The target was the bacterial transcriptional repressor protein KorC.

Target sequence (residues written without a prefix): MIRPETLRPFAEDWQAPTVDEIKEVLELIRQRKGLSKPLSGVDVADLVGLPGERGSGKGTRTFRRWVSKTNPSPIAYGAWSILAHLAGFGAIWDADRD

Starting antibody Fv (heavy chain H: and light chain L:, each numbered sequentially): VH: QVQLQQSDAELVKPGASVKISCKASGYILRNFDAHWVKQKPEQGLEWIGYIDPLYGTIKYNEKFKGKATLTADKSSSTAYMQLNSLTSEDSAVYFCKMNFPFYWGQGTTLTVSS VL: DIVMTQSQKFMSTSLGNRVSVTCKASQNVDSPVAWFQQKPGQSPKTLIYSATTRASGVPDRFTGSGSGTDFTLTINNVQSEDLAEYFCQQDYSNPYTFGGGTKLEIK

Predicted complex (target, then binder):
């Protein structure tokens, strides 16, 4: 279950999602796009606009740190908000998005 | 929290049509998608189809084309499945499932009696 | 259509034991395989998706494994509340077919 505090404007006490919450959002995106395979780190980097070339590893290294089992780095709000929108949660940055 | 509420059980005659609803409640489920599943006792589960208004996708299991029609109303967060030309083989429990975060509705029992 | 076969229709075990429920696909389905639990009189509940990933709120005694054609749901330290029927489903290719189910009884 994705916690409501991950789905609010940054200034309204936003909390970064857990690794499990990130994985659930990525699975939602996969299913809704009709893809047969899980999104790769390259796919995620392209979706959220991570800098650097795909082959350089910068974008995929950042993603791996977000989903690291041992020492995860918190996902940035901007990247998370794009993923949440693609998964169907709407524009979480907009308090009036209803 | 997200809850999926399906419409009440139906008792109908052969040849009729029914429209089963699945309403999502919860502020965070704005752009729902919905799968529909049929369950008969001892026959297991069958996937009927899928509707996703966000991406404009409707997919059917070929077995259910013409039998089922999927629609959605984004403004009320409600998915619908219409079943046509009912026979006793359509008597089953029908579930909706929305992919966030993999919630299932409570099921709608359809009984088609002669 | 891809056939998902759960060869064991019925399984019995005792509290605290480890059980494995298997599911075999008739062709390669890569990893988009989910496992569901359905307790008597209830709707299904998602346990595992993408073959190995536990859904939020599912106890860690439930694990999924496999890829390609052979998939396993393992329940460690079986509890009384695990009395249910367990189904696999592939969502690799339309139609997204389910396994026939495995009923777990606890002695």
């Amino acid at each position: 279950m994705i916690r409501p505090e991950t789905l609010r404007p940054f200034a309204e006490d936003w909390q970064a999602p857990t690794v499990d919450e990130i994985k659930e959002v990525l699975e939602l995106i996969r299913q809704r796009k009709g893809l047969s395979k899980p999104l790769s780190g390259v796919d995620v980097a392209d979706l959220v606009g991570l800098p650097g070339e795909r082959g350089s590893g910068k974008g995929t290294r950042t993603f791996r740190r977000w989903v690291s089992k041992t020492n995860p780095s918190p996902i940035a709000y901007g990247a998370w908000s794009i993923l949440a929108h693609l998964a169907g949660f709407g524009a979480i940055w907009d308090a009036d998005r209803d | 929290q997200v809850q999926l509420q399906q419409s009440d059980a139906e008792l109908v005659k052969p040849g009729a049509s029914v429209k089963i609803s699945c309403k999502a409640s919860g502020y965070i489920l704005r752009n729902f998608d919905a799968h529909w599943v049929k369950q008969k006792p001892e026959q297991g589960l069958e996937w009927i189809g899928y509707i996703d208004p966000l991406y404009g996708t409707i997919k059917y299991n070929e077995k259910f084309k013409g039998k089922a029609t999927l629609t959605a109303d984004k403004s009320s967060s409600t998915a619908y499945m219409q079943l046509n030309s009912l026979t006793s083989e359509d008597s089953a429990v029908y579930f909706c499932k929305m992919n966030f975060p993999f919630y299932w509705g409570q099921g709608t029992t359809l009984t088609v009696s002669s | 259509d891809i056939v998902m076969t759960q060869s064991q229709k019925f399984m019995s075990t005792s509290l605290g034991n480890r059980v494995s429920v298997t599911c075999k696909a008739s062709q390669n389905v890569d990893s988009p395989v989910a496992w569901f639990q359905q307790k008597p009189g209830q709707s299904p509940k998602t346990l595992i998706y993408s073959a190995t990933t536990r859904a939020s709120g599912v106890p860690d005694r439930f694990t999924g494994s496999g890829s390609g054609t052979d998939f396993t749901l393992t329940i460690n330290n079986v509890q009384s509340e695990d009395l249910a029927e367990y189904f696999c489903q592939q969502d690799y290719s339309n139609p997204y077919t389910f396994g026939g189910g495995t009923k777990l009884e606890i002695k």

All structures and outcomes were computed rather than measured, with each verdict resting on a model's score for the predicted interface.

The first step, H:N99Y/H:F100P in CDR-H3, gave a large predicted loss against the starting design, which served as the template. H:N99 had hydrogen-bonded to target Q31, and H:F100 had packed against target L28. The variant could not be placed reliably on the target, so the cost could not be assigned to either substitution.

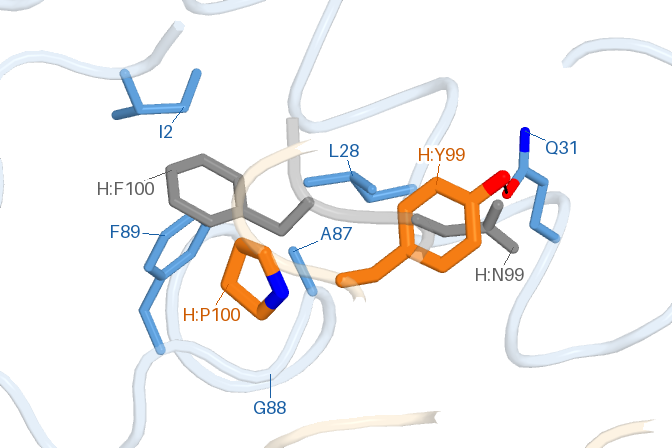
H:N99Y/H:F100P near target L28, Q31 and F89, with old side chains in gray, new ones in orange and target residues in blue. The close-ups each come from a single predicted structure, whose polar contacts are dashed; the description keeps to bonds found in a majority of the models.

H:Y27R/H:D33E/H:L54G was far inferior by the score. H:Y27 had only grazed D98, while H:D33 and H:L54 had both rested against R32. Glycine removed one of the side chains around that arginine, but without a dependable model of the complex, the cause remained open.

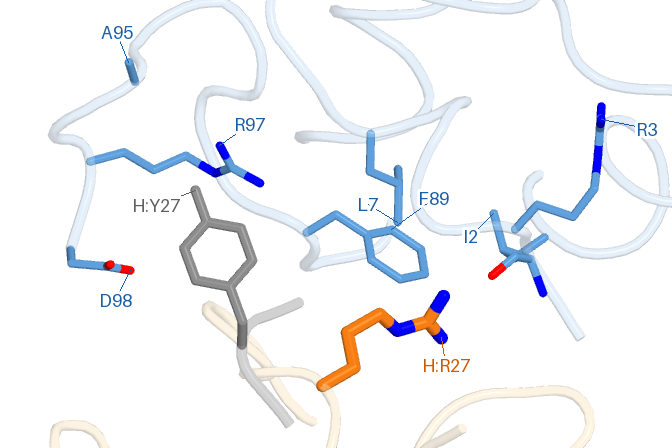
H:Y27R near target R97 and D98, with the variant laid onto the earlier design's pose.

A predicted loss followed H:F32W/H:P101I. The backbone of H:F32 had hydrogen-bonded to R32, whereas tryptophan only brushed R32 and G88. In CDR-H3, isoleucine gave up the proline's packing on M1 for a marginal contact with L28, and the hydrogen bond from L:S56 to E24 also disappeared. The larger side chains apparently loosened the fit.

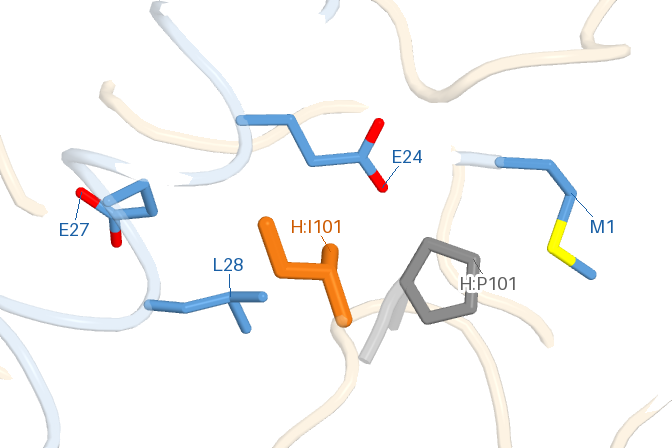
H:P101I with target M1, E24 and L28.

H:D33A/L:T53S was superior by the score and became the template. In CDR-H1, the aspartate had packed against R32, which alanine scarcely reached, and neither residue at L:53 held a steady contact. The backbone of L:D91 gained a hydrogen bond to R30, but several contacts elsewhere were lost, so the contacts did not readily explain the gain.

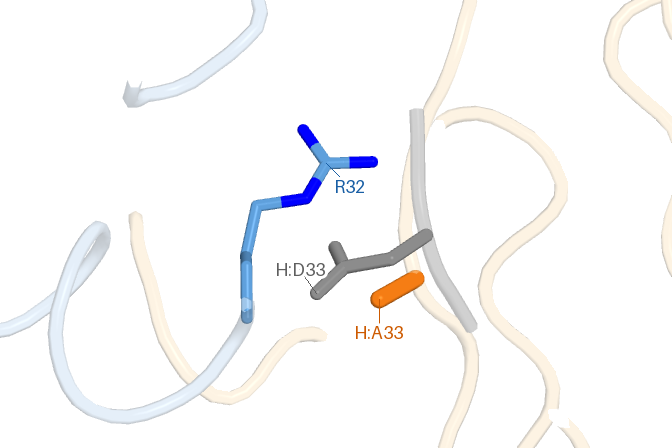
H:D33A beside target R32.

With H:R30H/H:D52K, the predicted loss was large. The template had salt bridges from H:R30 to D98 and from H:D52, in CDR-H2, to R32. The variant yielded no credible pose. Placing lysine beside R32 plausibly turned attraction into repulsion, although the histidine may also have contributed.

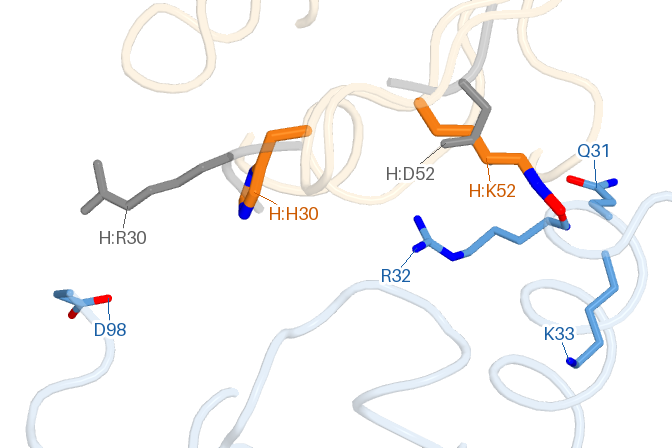
H:R30H/H:D52K with target R32, K33 and D98.

L:Y49Q/L:S56R left the score essentially unchanged, and the template was kept. At framework position L:49, tyrosine packing on E27 gave way to a glutamine hydrogen bond with Q31, while arginine at L:56 kept little of the serine's contact with M1. H:Y50 gained a hydrogen bond to the R32 backbone and H:F100 reached F89, but H:R30 lost its salt bridge. These changes seemed to cancel.

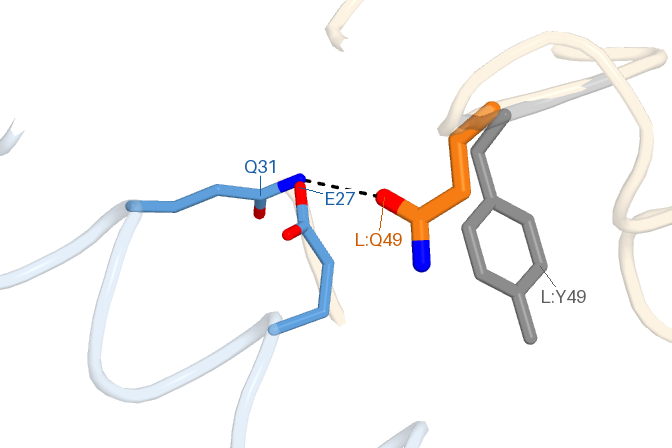
L:Y49Q with target E27 and Q31, with the old binder laid onto the new pose.

H:F32R/H:A33W proved far inferior by the score. Both original residues had lain at the fringe of R32. Tryptophan packed against L28 and R32, but the new arginine found no steady partner, and H:I28 lost its packing on F89. Added bulk or a positive charge near target R32 may have outweighed the new contacts.

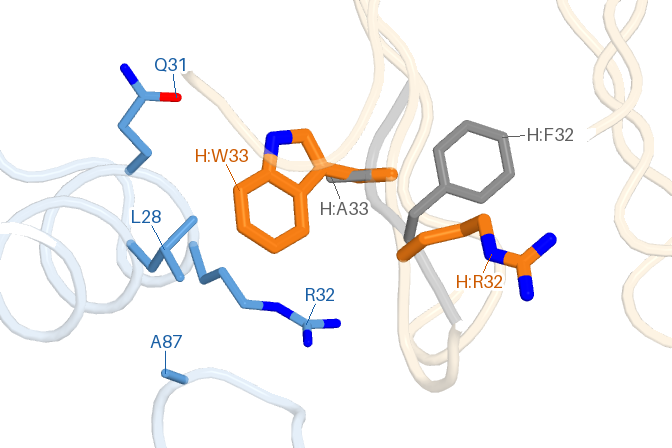
H:F32R/H:A33W with target L28, Q31 and R32.

The next step, L:P32L/L:Y49H, brought a predicted loss. In CDR-L1, proline had packed against R30 and P38, and leucine kept R30 but exchanged P38 for S36. Histidine retained little of the tyrosine's contact with E27, and the backbone bond from L:D91 to R30 was lost. Together, these changes suggested a poorer seating of the light chain.

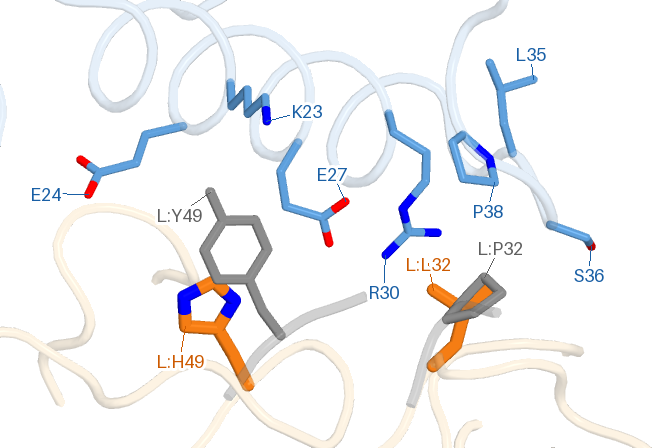
L:P32L/L:Y49H with target E27, R30, S36 and P38.

H:N99L/L:A55L produced a predicted gain and was carried forward. The asparagine had contacted only Q31, whereas leucine packed against L28, Q31 and R32, and H:H35 now supplied a hydrogen bond to Q31. The leucine at L:55 came just within reach of E24, where alanine had made no steady contact. L28 and the methylene groups of Q31 and R32 offer a nonpolar surface suited to leucine, so H:L99 was the likelier contributor, though it was not tested alone.

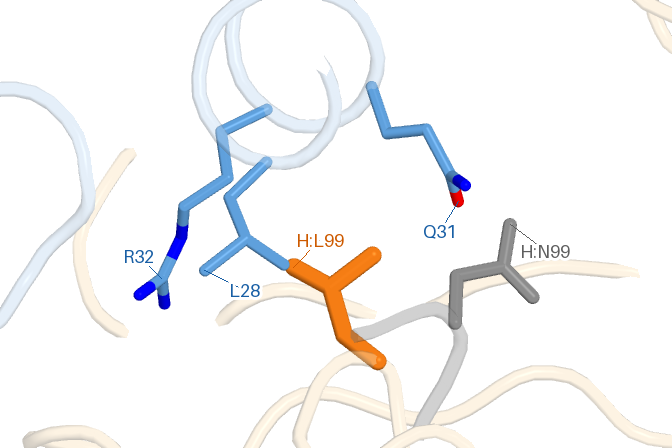
H:N99L with target L28, Q31 and R32.

L:D30T/L:D91Y was inferior to this new template by the score. Threonine traded packing on K37 for a hydrogen bond to the S36 backbone. In CDR-L3, tyrosine hydrogen-bonded to E27 and removed a like-charge pairing with it, but forfeited the aspartate's salt bridge and backbone bond to R30. The attraction to R30 may have mattered more than the repulsion from E27.

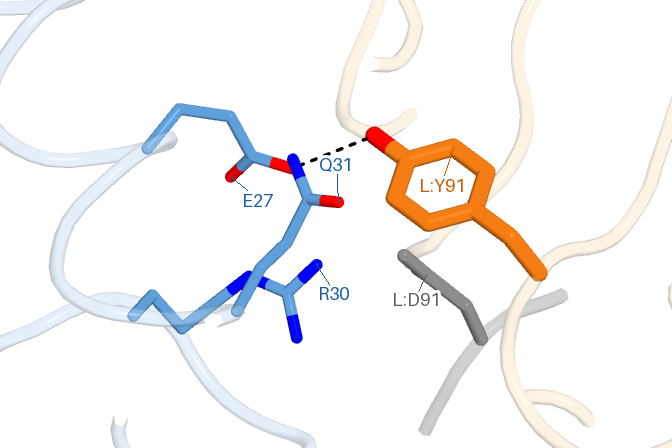
L:D91Y with target E27, R30 and Q31.

For H:P101G/L:P32V, the outcome was a predicted loss. Glycine lost the packing on M1, and valine held P38 but not R30. H:L99 also slipped off R32. Besides providing contacts, the two prolines may have restrained their loops in useful shapes.

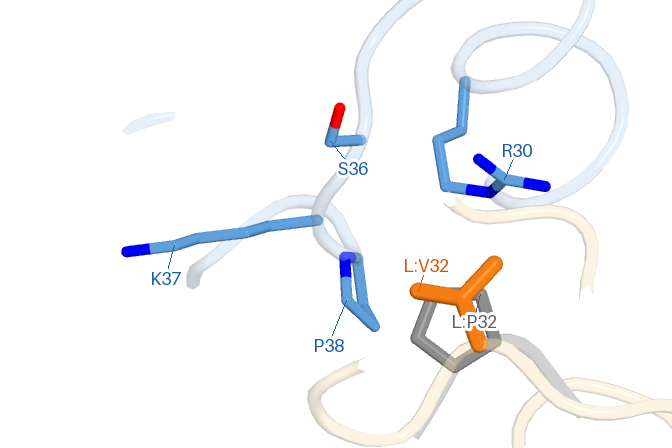
L:P32V with target R30 and P38.

By the score, H:L99S/L:P32A was inferior. Serine only skimmed L28 and Q31 and did not reach R32, while alanine kept faint contacts with R30 and S36 in place of the proline's packing. H:F102 also lost L28. Both smaller side chains probably left target surface poorly covered.

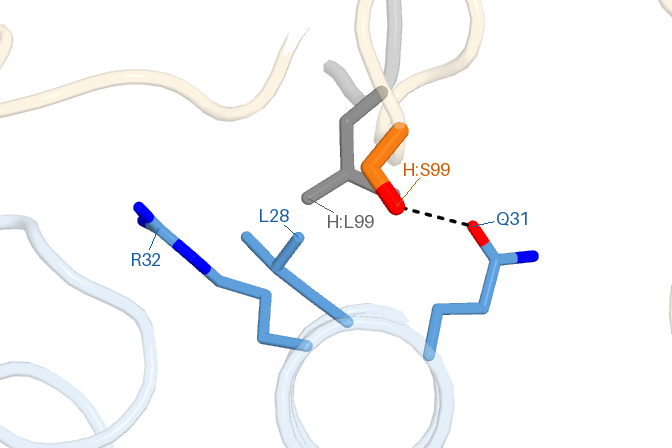
H:L99S with target L28, Q31 and R32.

H:P101V/L:S53Y registered a predicted loss. Tyrosine in CDR-L2 packed against K23, which serine had hardly reached, but valine lost the contact with M1, and the bond from H:H35 to Q31 went as well. Isoleucine, glycine and valine at H:101 had each now lost M1 in an inferior variant, suggesting a preference for proline, although each came with another substitution.

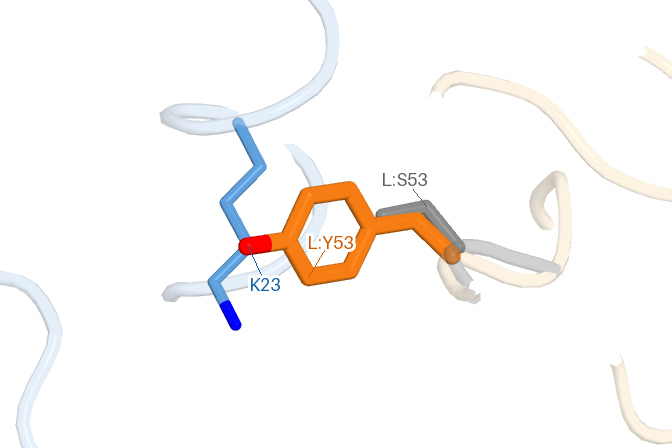
L:S53Y beside target K23.

H:T57D/H:L99V was also inferior by the score. The CDR-H2 threonine had lightly touched R32, and aspartate formed no steady contact despite its complementary charge. Valine kept L28 and Q31 but missed R32, and H:F102 came away from L28. Nonpolar character at H:99 may have been insufficient without leucine's reach.

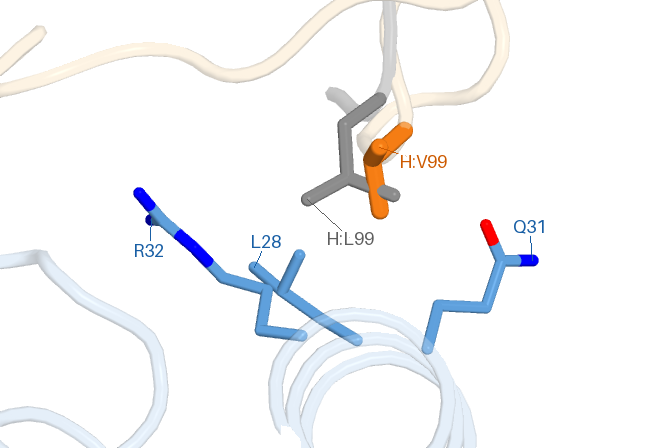
H:L99V with target L28, Q31 and R32.

H:L29I/H:L54F made no appreciable difference to the score and was not retained. Isoleucine lost the leucine's packing on L28, G88 and F89, while phenylalanine kept R32 and added H85. That added contact, with new ones between H:N31 and G88, may have offset the loss.

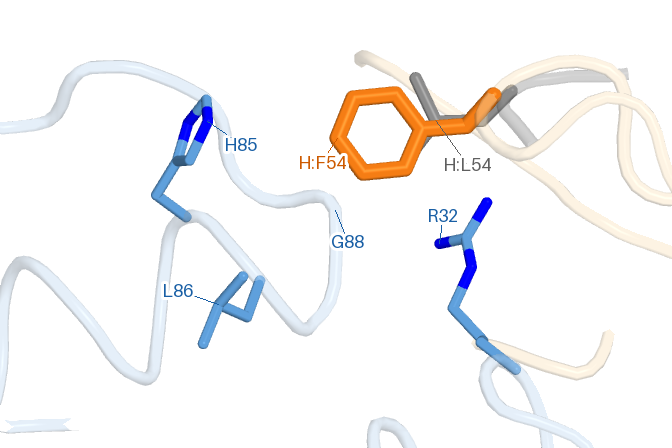
H:L54F with target R32 and H85.

A large predicted loss accompanied H:L99G/L:P32G. Only a trace of contact with L28 remained at H:99, and L:32 no longer engaged the target. The loss exceeded that with serine and alanine at the same positions, consistent with further removal of packing and with more flexible loops.

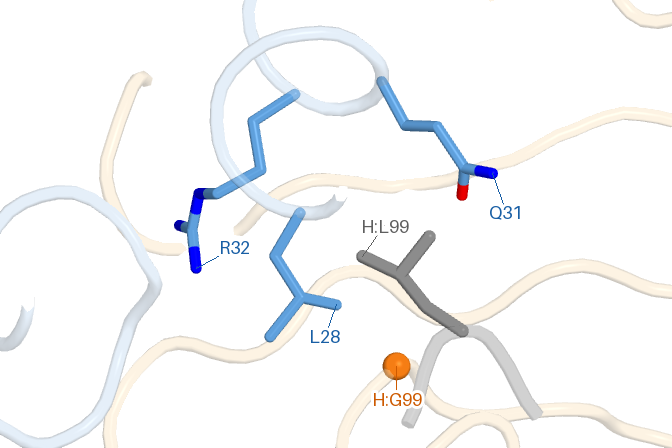
H:L99G with target L28, Q31 and R32.

H:R30W/H:F100Y was about level with the template, which stayed in place. Tryptophan packed against G88 and F89, but the arginine's backbone bonds to R32 and G88 were lost, as was the packing of H:L29 on G88 and F89. Tyrosine preserved the contacts with M1, I2, L28 and F89 and added a hydrogen bond to the I2 backbone. The variant seemed mostly to redistribute contacts.

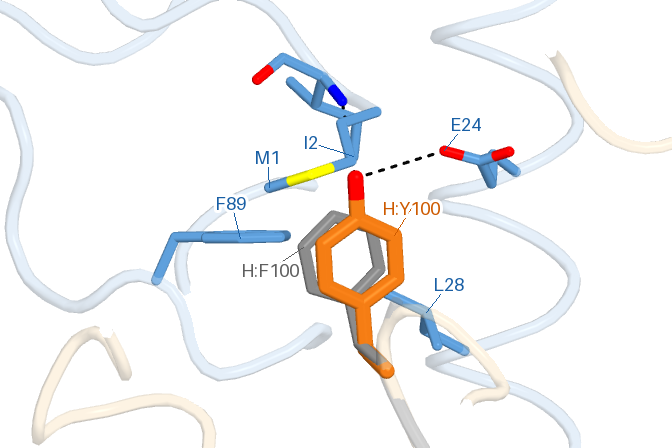
H:F100Y with target M1, I2, L28 and F89.

H:Y50W/H:L54F/H:F100P delivered a predicted gain and replaced the template. In CDR-H2, tryptophan packed against R32, which tyrosine had only grazed, and phenylalanine shifted the H:54 contact from R32 to H85. Proline gave up M1 and I2, kept L28 and F89, and added G88. An indole offers a broad face for an arginine, which may have helped, but no substitution was isolated. H:F100P had been part of a large loss in the first step, so that loss probably reflected H:N99Y or the different surrounding sequence.

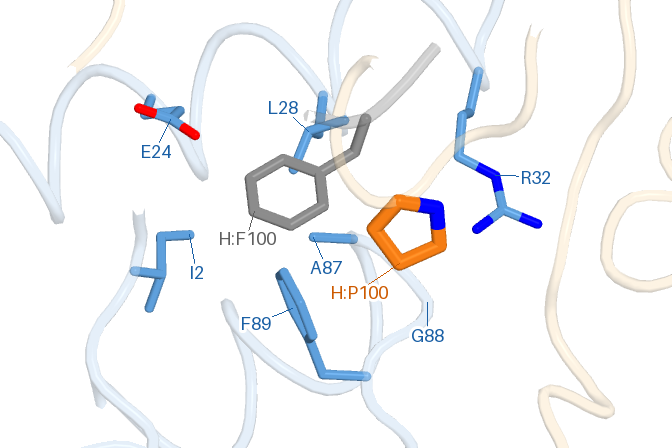
H:F100P with target L28, G88 and F89.

This variant was the best overall, far superior to the starting design by the score and with a confidently predicted interface. It carried H:D33A/H:Y50W/H:L54F/H:N99L/H:F100P/L:T53S/L:A55L.

Final sequence: VH: QVQLQQSDAELVKPGASVKISCKASGYILRNFAAHWVKQKPEQGLEWIGWIDPFYGTIKYNEKFKGKATLTADKSSSTAYMQLNSLTSEDSAVYFCKMLPPFYWGQGTTLTVSS VL: DIVMTQSQKFMSTSLGNRVSVTCKASQNVDSPVAWFQQKPGQSPKTLIYSATSRLSGVPDRFTGSGSGTDFTLTINNVQSEDLAEYFCQQDYSNPYTFGGGTKLEIK

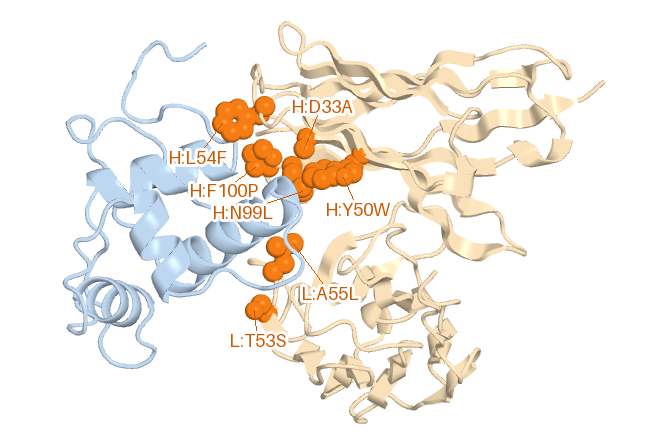
The final complex, with the target in pale blue, the binder in pale orange and side chains that differ from the start as orange spheres.

Overall, the predictions favored a binder that surrounded target R32 and covered the nonpolar surface beside it. Around R32, this meant an acidic residue at H:52, aromatic rings at H:50 and H:55, backbone hydrogen bonds from H:31 and H:32, and a small alanine at H:33. Over L28, G88 and F89, it meant nonpolar CDR-H3 residues: leucine at H:99, proline or an aromatic ring at H:100, and phenylalanine at H:102. On the light chain, the favored arrangement set aspartate at L:91 and proline at L:32 against target R30, with L:Y49, L:L55 and L:S56 along E24.

The predictions disfavored variants with new positive charge near R32, bulk at H:33, a side chain shorter than leucine at H:99, loss of the L:D91 salt bridge, or replacement of the prolines at H:101 and L:32. Because every step combined substitutions, these preferences remained inferences about predicted binding.